# Substitutions in a minibinder against ribosomal protein uS4

The target was bacterial uS4, a protein of the small ribosomal subunit; the sequence used may represent a single domain. The site was a largely helical surface on which hydrophobic patches lay among basic and polar side chains.

Target sequence: MMRHTGPKNKISRREAMDLGLKTPGSKSQASLLRRLNVLPGQHGTRGRRKQSERSKQLREKQKLRFIFGITEKQLKGYFQKAMNIKGNTGVLLGQLLEKRLDNVVYRLGFAPTRASARQLVNHGHFTVNGRLMNIPSYKVEINDKIGFRKQKTAKIPYVETSLSSKDTLIPAWVAKEGIAGKLLAEPTSEDIEKQVNLRSVVEYYSR

Starting minibinder, 68 residues: MKFFEGLSKEERKKLIKILYKIVSILDKLKAIIMFEYEGEEYDDDIEELDKLISKVYKLIDEIYDLEE

Predicted starting complex, target first:
């Protein structure tokens, strides 16, 4: 697909750097994404242009990719799978994304962000049903048990902080007991990531 | 890295801070690419940045493994 260039709705390098990306594991990534989506309009400059429905749908799609840390190819793959399943495509797309191993590790509170969870999975810090699983996109199934492969991982400062946090809300579709986790149920439509309008993402790909 | 074994505890803490700053810079570059380009065109470049980020995390893990 040809990229829009020139004075269009491009996010400048300065604006992205000024948004204050924090160390890996920071929840400020959601704040950064939100700031990138709200660009000021200025006459005769790199101001925000009038948003079309296509432009809004594109922004929601890019938000989804950024939040879950996935490529365009991966997101297209999830969309195609969701289309082939009977039901609400947006909810099905969200369920496929929520069941990624990196996301489940995040939802269990084993890591403070999806980005840090992805890195811990990549580096072989977790097991699924007692076996090493280092694939962040691994689809976790109901009754799968998630565990730490090395006890030392729980002592990494950002992991230890996440594990001991009383402010972390563990969703009902997973269960945590110490450093052990389990997927209990399919995430409902209310469990799915709320920062993205999944209907808009589906509409983007349906055009 | 053998270099890490020769560092004091205080020097290791400073190095970990530097390594997290490097990850933050790479994340910023990744975010810029991801938001300026809509299609699959730069998926491979984003994956290369993810590999660099992963390598920096591996160095951080090595430093923590030296602390017993």
């Amino acid at each position: 697909m040809m990229r829009h260039t020139g004075p269009k709705n491009k996010i400048s390098r300065r604006e992205a750097m000024d948004l204050g990306l924090k160390t890996p594991g920071s929840k400020s990534q959601a704040s950064l994404l939100r700031r990138l989506n709200v660009l000021p309009g200025q006459h005769g400059t790199r101001g925000r242009r009038k948003q079309s429905e296509r432009s809004k749908q594109l922004r929601e799609k890019q938000k989804l990719r950024f939040i879950f840390g996935i490529t365009e190819k991966q997101l297209k793959g999830y969309f195609q799978k969701a289309m082939n399943i009977k039901g609400n495509t947006g909810v099905l797309l969200g369920q496929l994304l929520e069941k990624r191993l990196d996301n489940v590790v995040y939802r269990l509170g084993f890591a403070p962000t999806r980005a840090s969870a992805r890195q811990l999975v990549n580096h072989g810090h977790f097991t699924v049903n007692g076996r090493l699983m280092n694939i962040p996109s691994y689809k976790v199934e109901i009754n799968d048990k998630i565990g730490f492969r090395k006890q030392k991982t729980a002592k990494i400062p950002y992991v230890e902080t996440s594990l001991s946090s009383k402010d972390t809300l563990i969703p009902a579709w997973v269960a945590k007991e110490g450093i052990a986790g389990k997927l209990l149920a399919e995430p409902t439509s209310e469990d799915i990531e709320k920062q993205v309008n999944l209907r808009s993402v589906v509409e983007y790909y349906s055009r | 890295m053998k270099f890490f074994e020769g560092l004091s505890k205080e020097e290791r803490k400073k190095l970990i801070k530097i390594l997290y700053k490097i990850v933050s810079i790479l994340d910023k570059l990744k975010a810029i690419i991801m938001f300026e380009y809509e299609g699959e065109e730069y998926d491979d470049d984003i994956e290369e940045l993810d590999k660099l980020i992963s390598k920096v995390y591996k160095l951080i893990d090595e430093i923590y493994d030296l602390e017993e």

The binder initially met the target with its second and third helices and the loop between them. From helix 2, A31, M34 and F35 covered a patch formed by target L36, Q62, R65 and F66. Helix 3 ran from target T71 and E72, past Q119 and H123, to I156 and P157.

All structures and effects on binding described here were computed, not measured. Each variant was made from the incumbent, the best design up to that point.

## I53→T

Substituting I53→T in helix 3 left predicted binding about the same. Isoleucine only grazed target Q119, and the smaller, more polar threonine did likewise in a shifted pose. Little seemed to depend on this contact, and the starting design remained the incumbent.

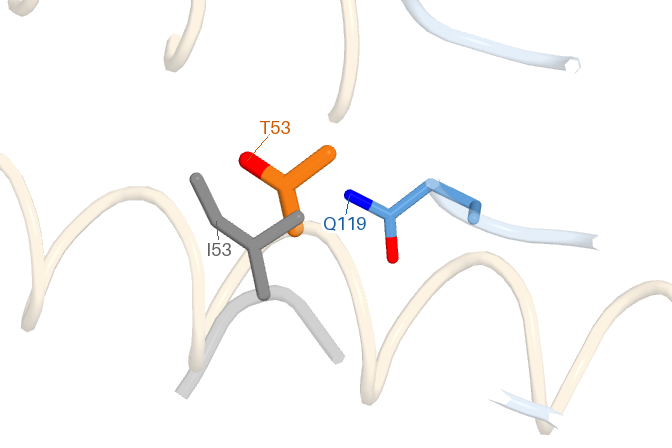
I53→T beside target Q119, with the old side chain gray, the new one orange and target residues blue. Here and below, any dashes link polar atoms that lie close in one sampled model; a bond that most other predictions lack is treated as absent in the text.

## D43→E

With D43→E, computed binding hardly changed. The aspartate, early in helix 3, formed a salt bridge with target R65, lay against T71 and E72, and hydrogen-bonded to the backbone of E72 and K73. Glutamate, a methylene longer, kept the bridge and the E72 packing but lost the rest as the pose shifted. The binder loop also lost its backbone hydrogen bonds to the target. These losses apparently cost little, but the variant was not adopted.

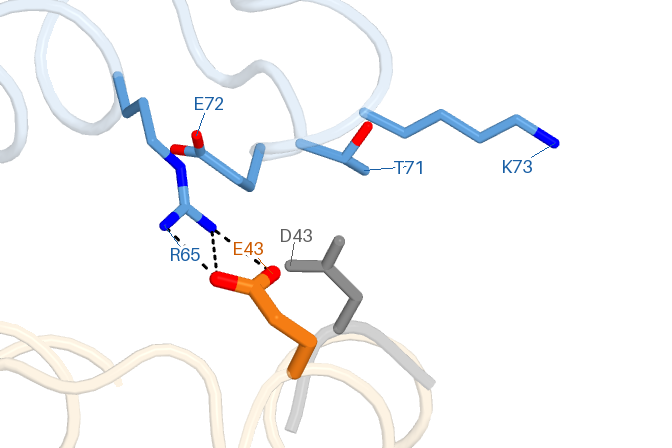
D43→E with target R65, T71, E72 and K73.

## D27→E + E36→K + Y37→I

The variant D27→E + E36→K + Y37→I was expected to bind about as well as the incumbent. In helix 2, neither D27 nor E36 had held a consistent contact; now E27 brushed target Q29, L32 and F66, while K36 rested on target L36. In the loop, I37 lacked the backbone hydrogen bond that Y37 had made with target Q62. The binder took a different pose to no advantage, and the variant was set aside.

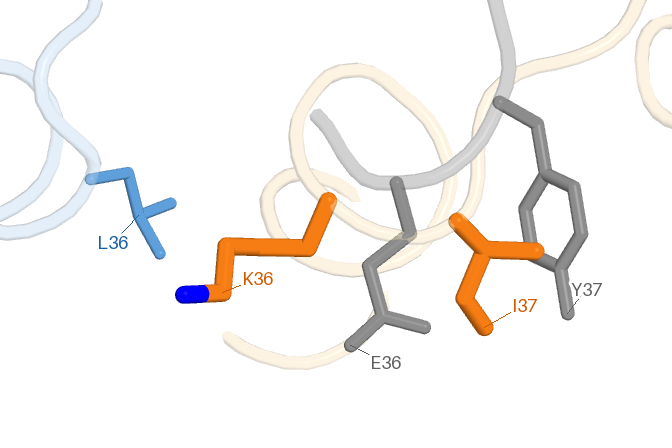
E36→K and Y37→I near target L36, with the old binder superimposed on the new pose.

## E36→D

Shortening the side chain with E36→D made no real difference to predicted binding. Neither acid, at the end of helix 2, engaged the target steadily. Binder Y20 gained packing against target P24 some distance away, but the incumbent stood.

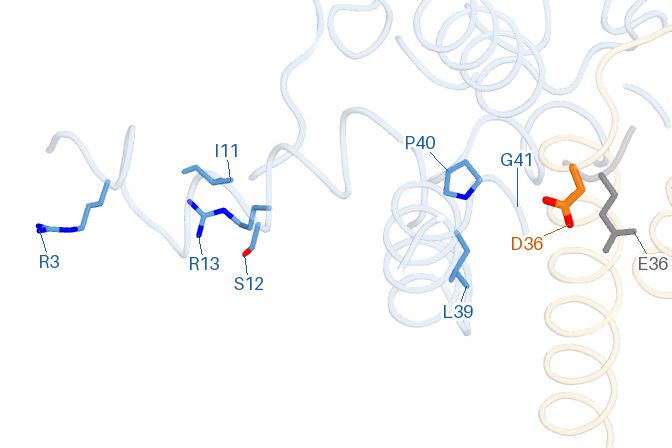
E36→D with target residues including R3, I11, S12 and R13.

## E41→Q + D43→A + E47→R

Computed binding stayed level when E41→Q + D43→A + E47→R stripped acids from the start of helix 3. Position 41 had no persistent partner before or after. Alanine gave up the whole D43 network, including the salt bridge to target R65, and R47 lost the contact E47 had made with target T71. In the shifted pose, binder E40 paired with target K61 and binder F35 reached target R59, which may have compensated. Nothing was carried forward.

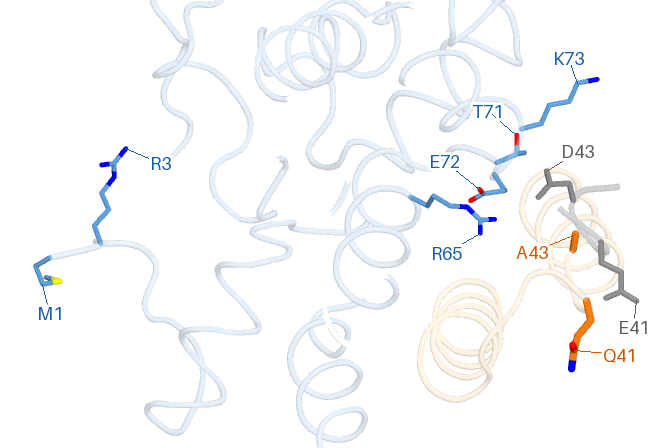
D43→A and E41→Q with target residues including R65, T71, E72 and K73.

## D65→Q

D65→Q, near the end of helix 3, was neutral for predicted binding. Aspartate had made glancing contact with target K152, and the uncharged glutamine let it go. Binder S54 picked up a hydrogen bond to target Q119 as the pose moved, but the incumbent kept its place.

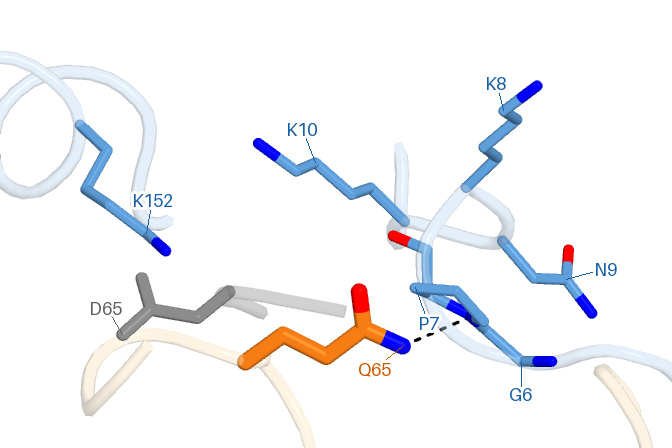
D65→Q with target K152 and the stretch from G6 to K10.

## Y37→R

The Y37→R variant was expected to be neither a stronger nor a weaker binder. Arginine preserved the backbone hydrogen bond with target Q62, although neighboring binder E38 lost its own with target K61. The aromatic ring thus seemed to contribute little at this loop position, and arginine offered no reason to replace it.

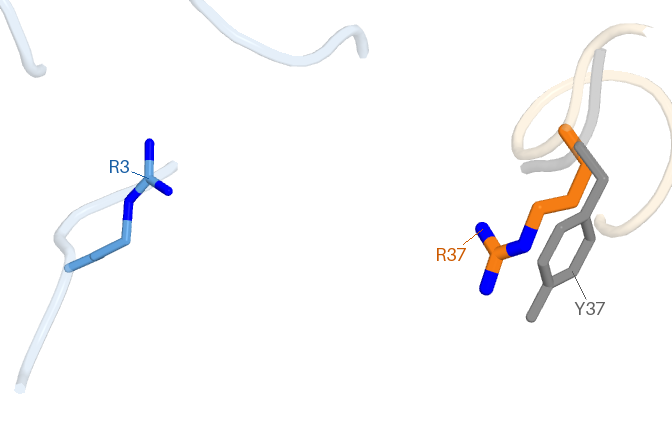
Y37→R shown with target R3.

## E38→W

Putting a large aromatic in the loop, E38→W, left computed binding roughly where it was. Tryptophan lay against target L58 as glutamate had, but the loop's backbone hydrogen bonds to target K61 and Q62 disappeared. The shifted binder made new contacts with target P24, N122 and K152, perhaps an even trade. The starting design was still the incumbent.

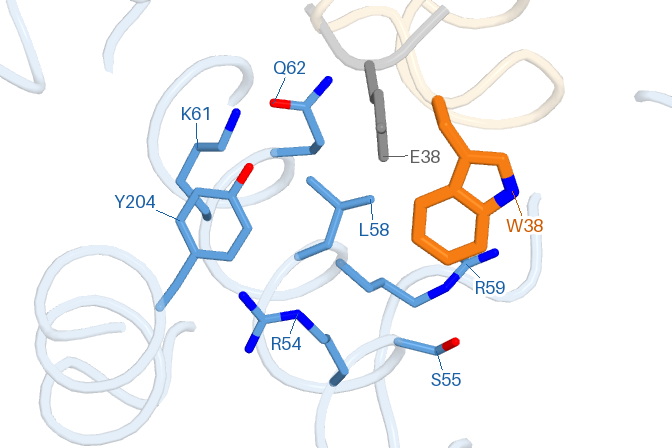
E38→W among target residues including L58, K61, Q62 and Y204.

## M34→I

With M34→I in helix 2, predicted binding was stronger. Methionine had made a backbone hydrogen bond with target Q62 and leaned on R65. Isoleucine kept both and added packing against target Q62 and F66. Its branched, less flexible side chain probably filled the space near the helix more snugly, presenting hydrocarbon to the phenyl ring.

The pose also adjusted: binder Y20 met target P24 and binder K28 met target L32, while binder E40 stopped packing against target K73 and K76. This variant became the incumbent.

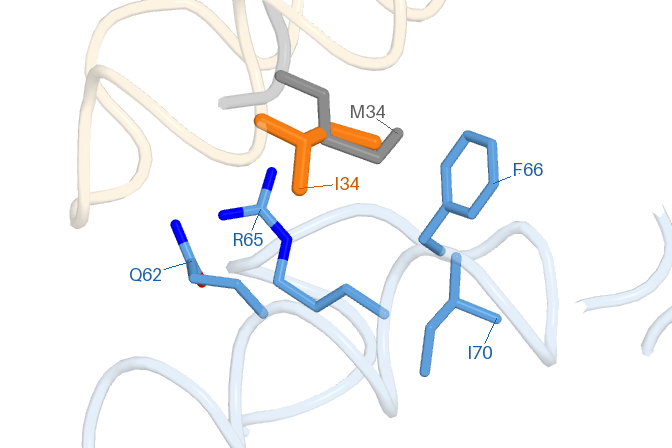
M34→I with target Q62, R65, F66 and I70.

## I32→V

Trimming a methyl group with I32→V had no appreciable effect on computed binding. Both side chains only skimmed target L36 from helix 2. Binder K28 came close to the similarly charged target R35 without an evident penalty, and I32 was retained.

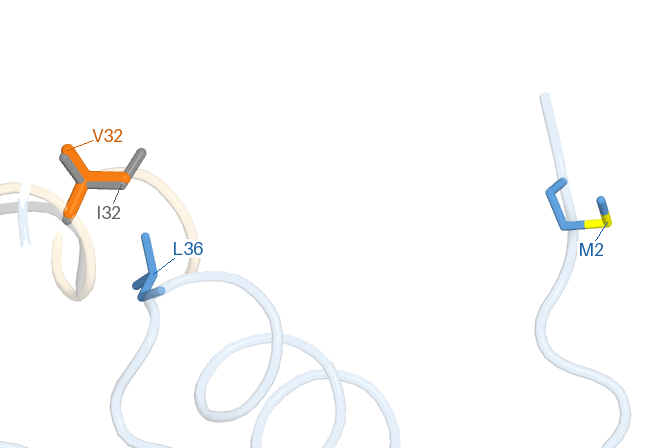
I32→V near target M2 and L36.

## I34→L + F35→M + Y64→E

Computed binding went down sharply with I34→L + F35→M + Y64→E. Leucine kept the backbone hydrogen bond to target Q62 and the contacts with R65 and F66, but no longer packed against Q62. Binder F35 had spanned target L36, Q62, K63 and F66, whereas methionine reached only L36. Late in helix 3, Y64 had rested on target I156 and P157, a nonpolar surface that glutamate scarcely reached.

Binder K28 also left target L32, and binder D61 lost its hydrogen bond to target H123. Thinner packing in both helices plausibly explained the drop, though no single substitution could be blamed. The variant was discarded.

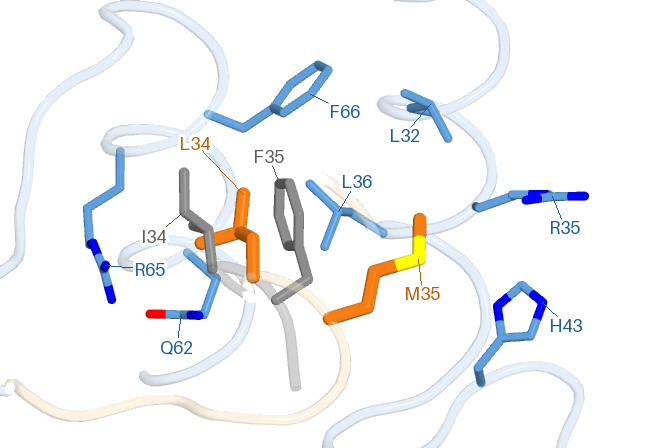
F35→M and I34→L with target residues including L36, Q62, R65 and F66.

## D50→E

The D50→E variant was expected to be a stronger binder. Aspartate, midway along helix 3, had found no lasting partner. Glutamate formed a salt bridge with target R118 and a hydrogen bond with Q119. Since the charge was unchanged, the likely benefit was reach, with the extra methylene delivering the carboxylate to those side chains. In the shifted pose, binder Y57 gained packing on target Y158 and binder D61 lost its bond to target H123. E50 joined I34 in the incumbent.

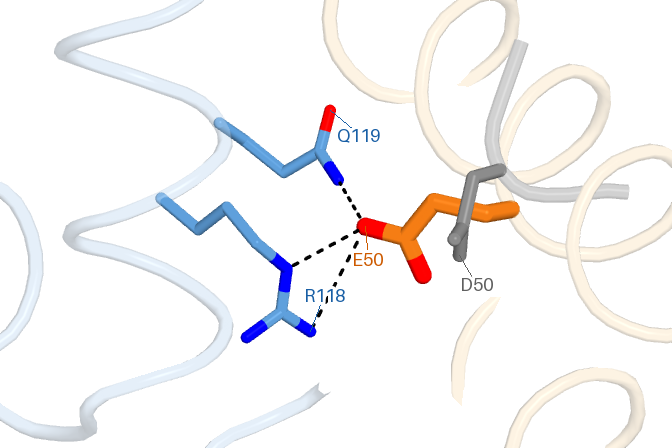
D50→E with target R118 and Q119.

## S24→A

Predicted binding was essentially unchanged by S24→A in helix 2. Serine had no regular contact with the target, and alanine came only into marginal contact with target S28. Removing a hydroxyl at this edge of the interface seemed immaterial, and serine stayed.

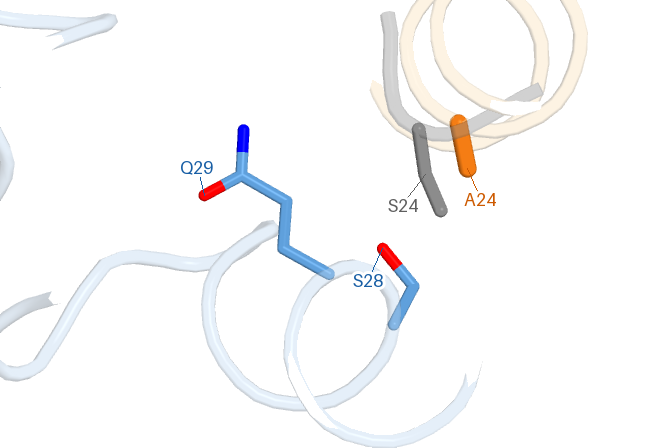
S24→A beside target S28 and Q29.

## F35→H

After F35→H, predicted binding was weaker. In the incumbent, the phenyl ring lay against target Q62, K63 and F66. Histidine exchanged these for a hydrogen bond to target S12 and packing on L36. The more polar ring was probably less suited to a patch built from an aromatic face and the aliphatic parts of long side chains. F35 was kept.

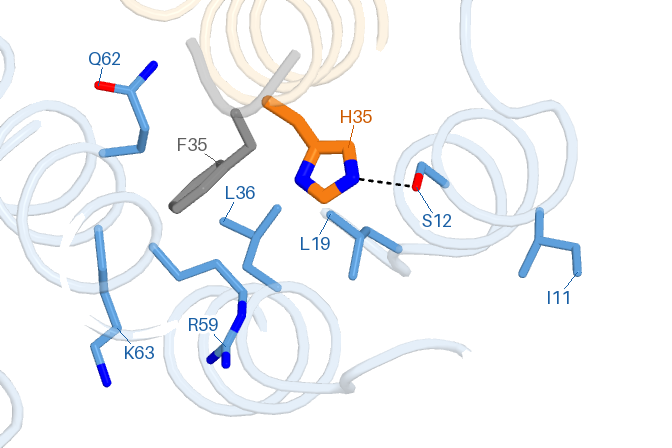
F35→H among target residues including S12, L36, Q62 and K63.

## E38→D

On its own, E38→D barely moved computed binding. Aspartate stayed against target L58 and replaced the backbone hydrogen bond to K61 with a salt bridge, adding a hydrogen bond to target Y204. It also approached target E72, where repulsion between the acids may have offset those gains. The incumbent was unchanged.

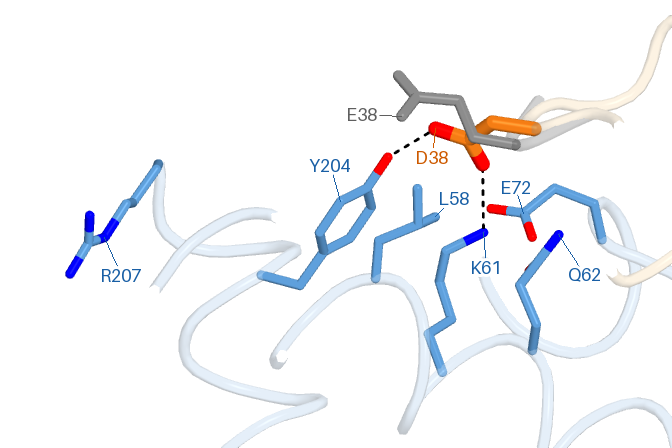
E38→D with target L58, K61, Q62, E72, Y204 and R207.

## D27→E + E38→D + Y42→G

Computed binding went up with D27→E + E38→D + Y42→G. Position 27 traded a faint contact with target F66 for equally faint ones with L19, A115 and R118. Binder D38 packed on target L58 and made a backbone hydrogen bond to K61, just as E38 had. Position 42, in helix 3, held no stable target contact as either tyrosine or glycine. Elsewhere, binder D65 gained a backbone hydrogen bond with target K152, and binder Y57 left target Y158.

These contacts did not readily explain the gain. E38→D had been neutral alone, which pointed to the other substitutions or to the combination. All three passed into the new incumbent.

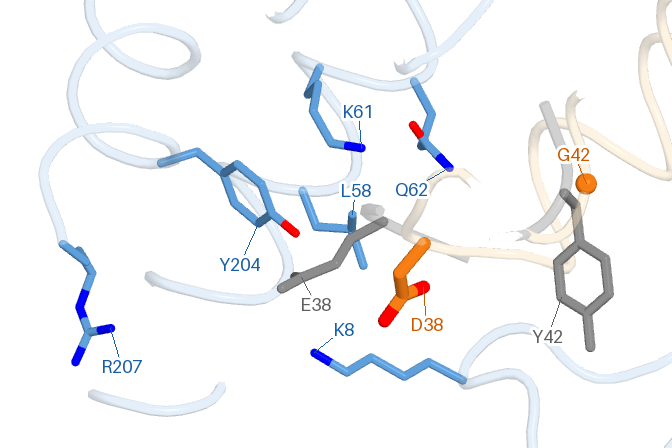
E38→D and Y42→G with target residues including K8, L58, K61 and Y204.

## F35→L + E36→S + K55→E

The combination F35→L + E36→S + K55→E gave about the same predicted binding. Leucine lost the packing of F35 against target L36, Q62 and K63, and serine lost the light touch of E36 on target I11. Position 55 in helix 3 had no steady partner with either charge, and binder D65 lost its bond to target K152. The contacts left it unclear why this cost so little, although leucine, unlike histidine, kept position 35 nonpolar. The variant was not taken up.

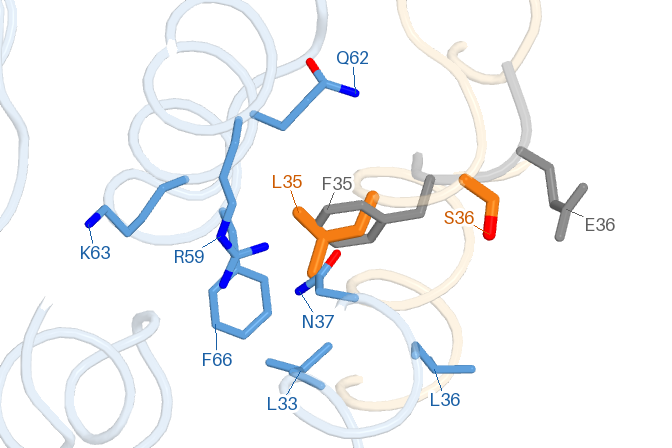
F35→L and E36→S with target residues including L36, Q62, K63 and F66.

## The final design and what uS4 wants from a binder

The best design carried D27→E + M34→I + E38→D + Y42→G + D50→E. It was expected to be a much stronger binder than the starting design, and its interface was modelled with confidence.

Final sequence: MKFFEGLSKEERKKLIKILYKIVSILEKLKAIIIFEYDGEEGDDDIEELEKLISKVYKLIDEIYDLEE

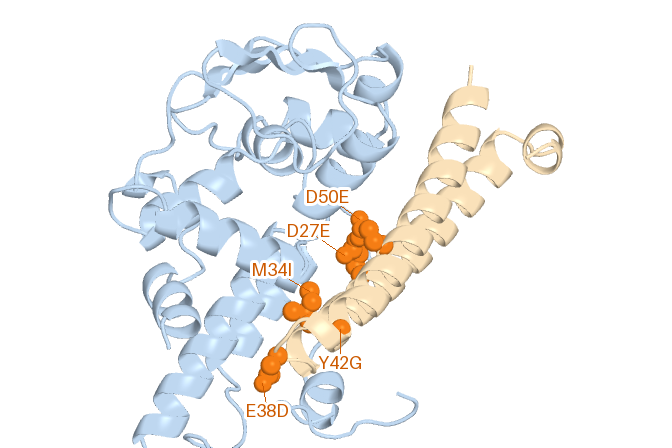
The final complex, with the target pale blue, the binder pale orange and side chains that differ from the start as orange spheres.

The predictions favored a hydrophobic face on helix 2, with A31, a branched I34 and a nonpolar residue at 35, facing the target patch around Q62, R65 and F66. On helix 3, they favored an acid at position 50 long enough to reach target R118 and Q119. Farther along, polar S54 and D61 hydrogen-bonded to the target's N122, H123 and H125 region, and aromatic Y64 covered target I156 and P157, although none of these binder positions was tested alone.

The loop and the acidic start of helix 3 were more forgiving, and even the elaborate D43 network could be lost in one combination without a predicted cost. Single substitutions that left a side chain on the fringe changed little. The predictions argued against polar histidine at position 35, and most strongly against thinning the packing at positions 34, 35 and 64 together.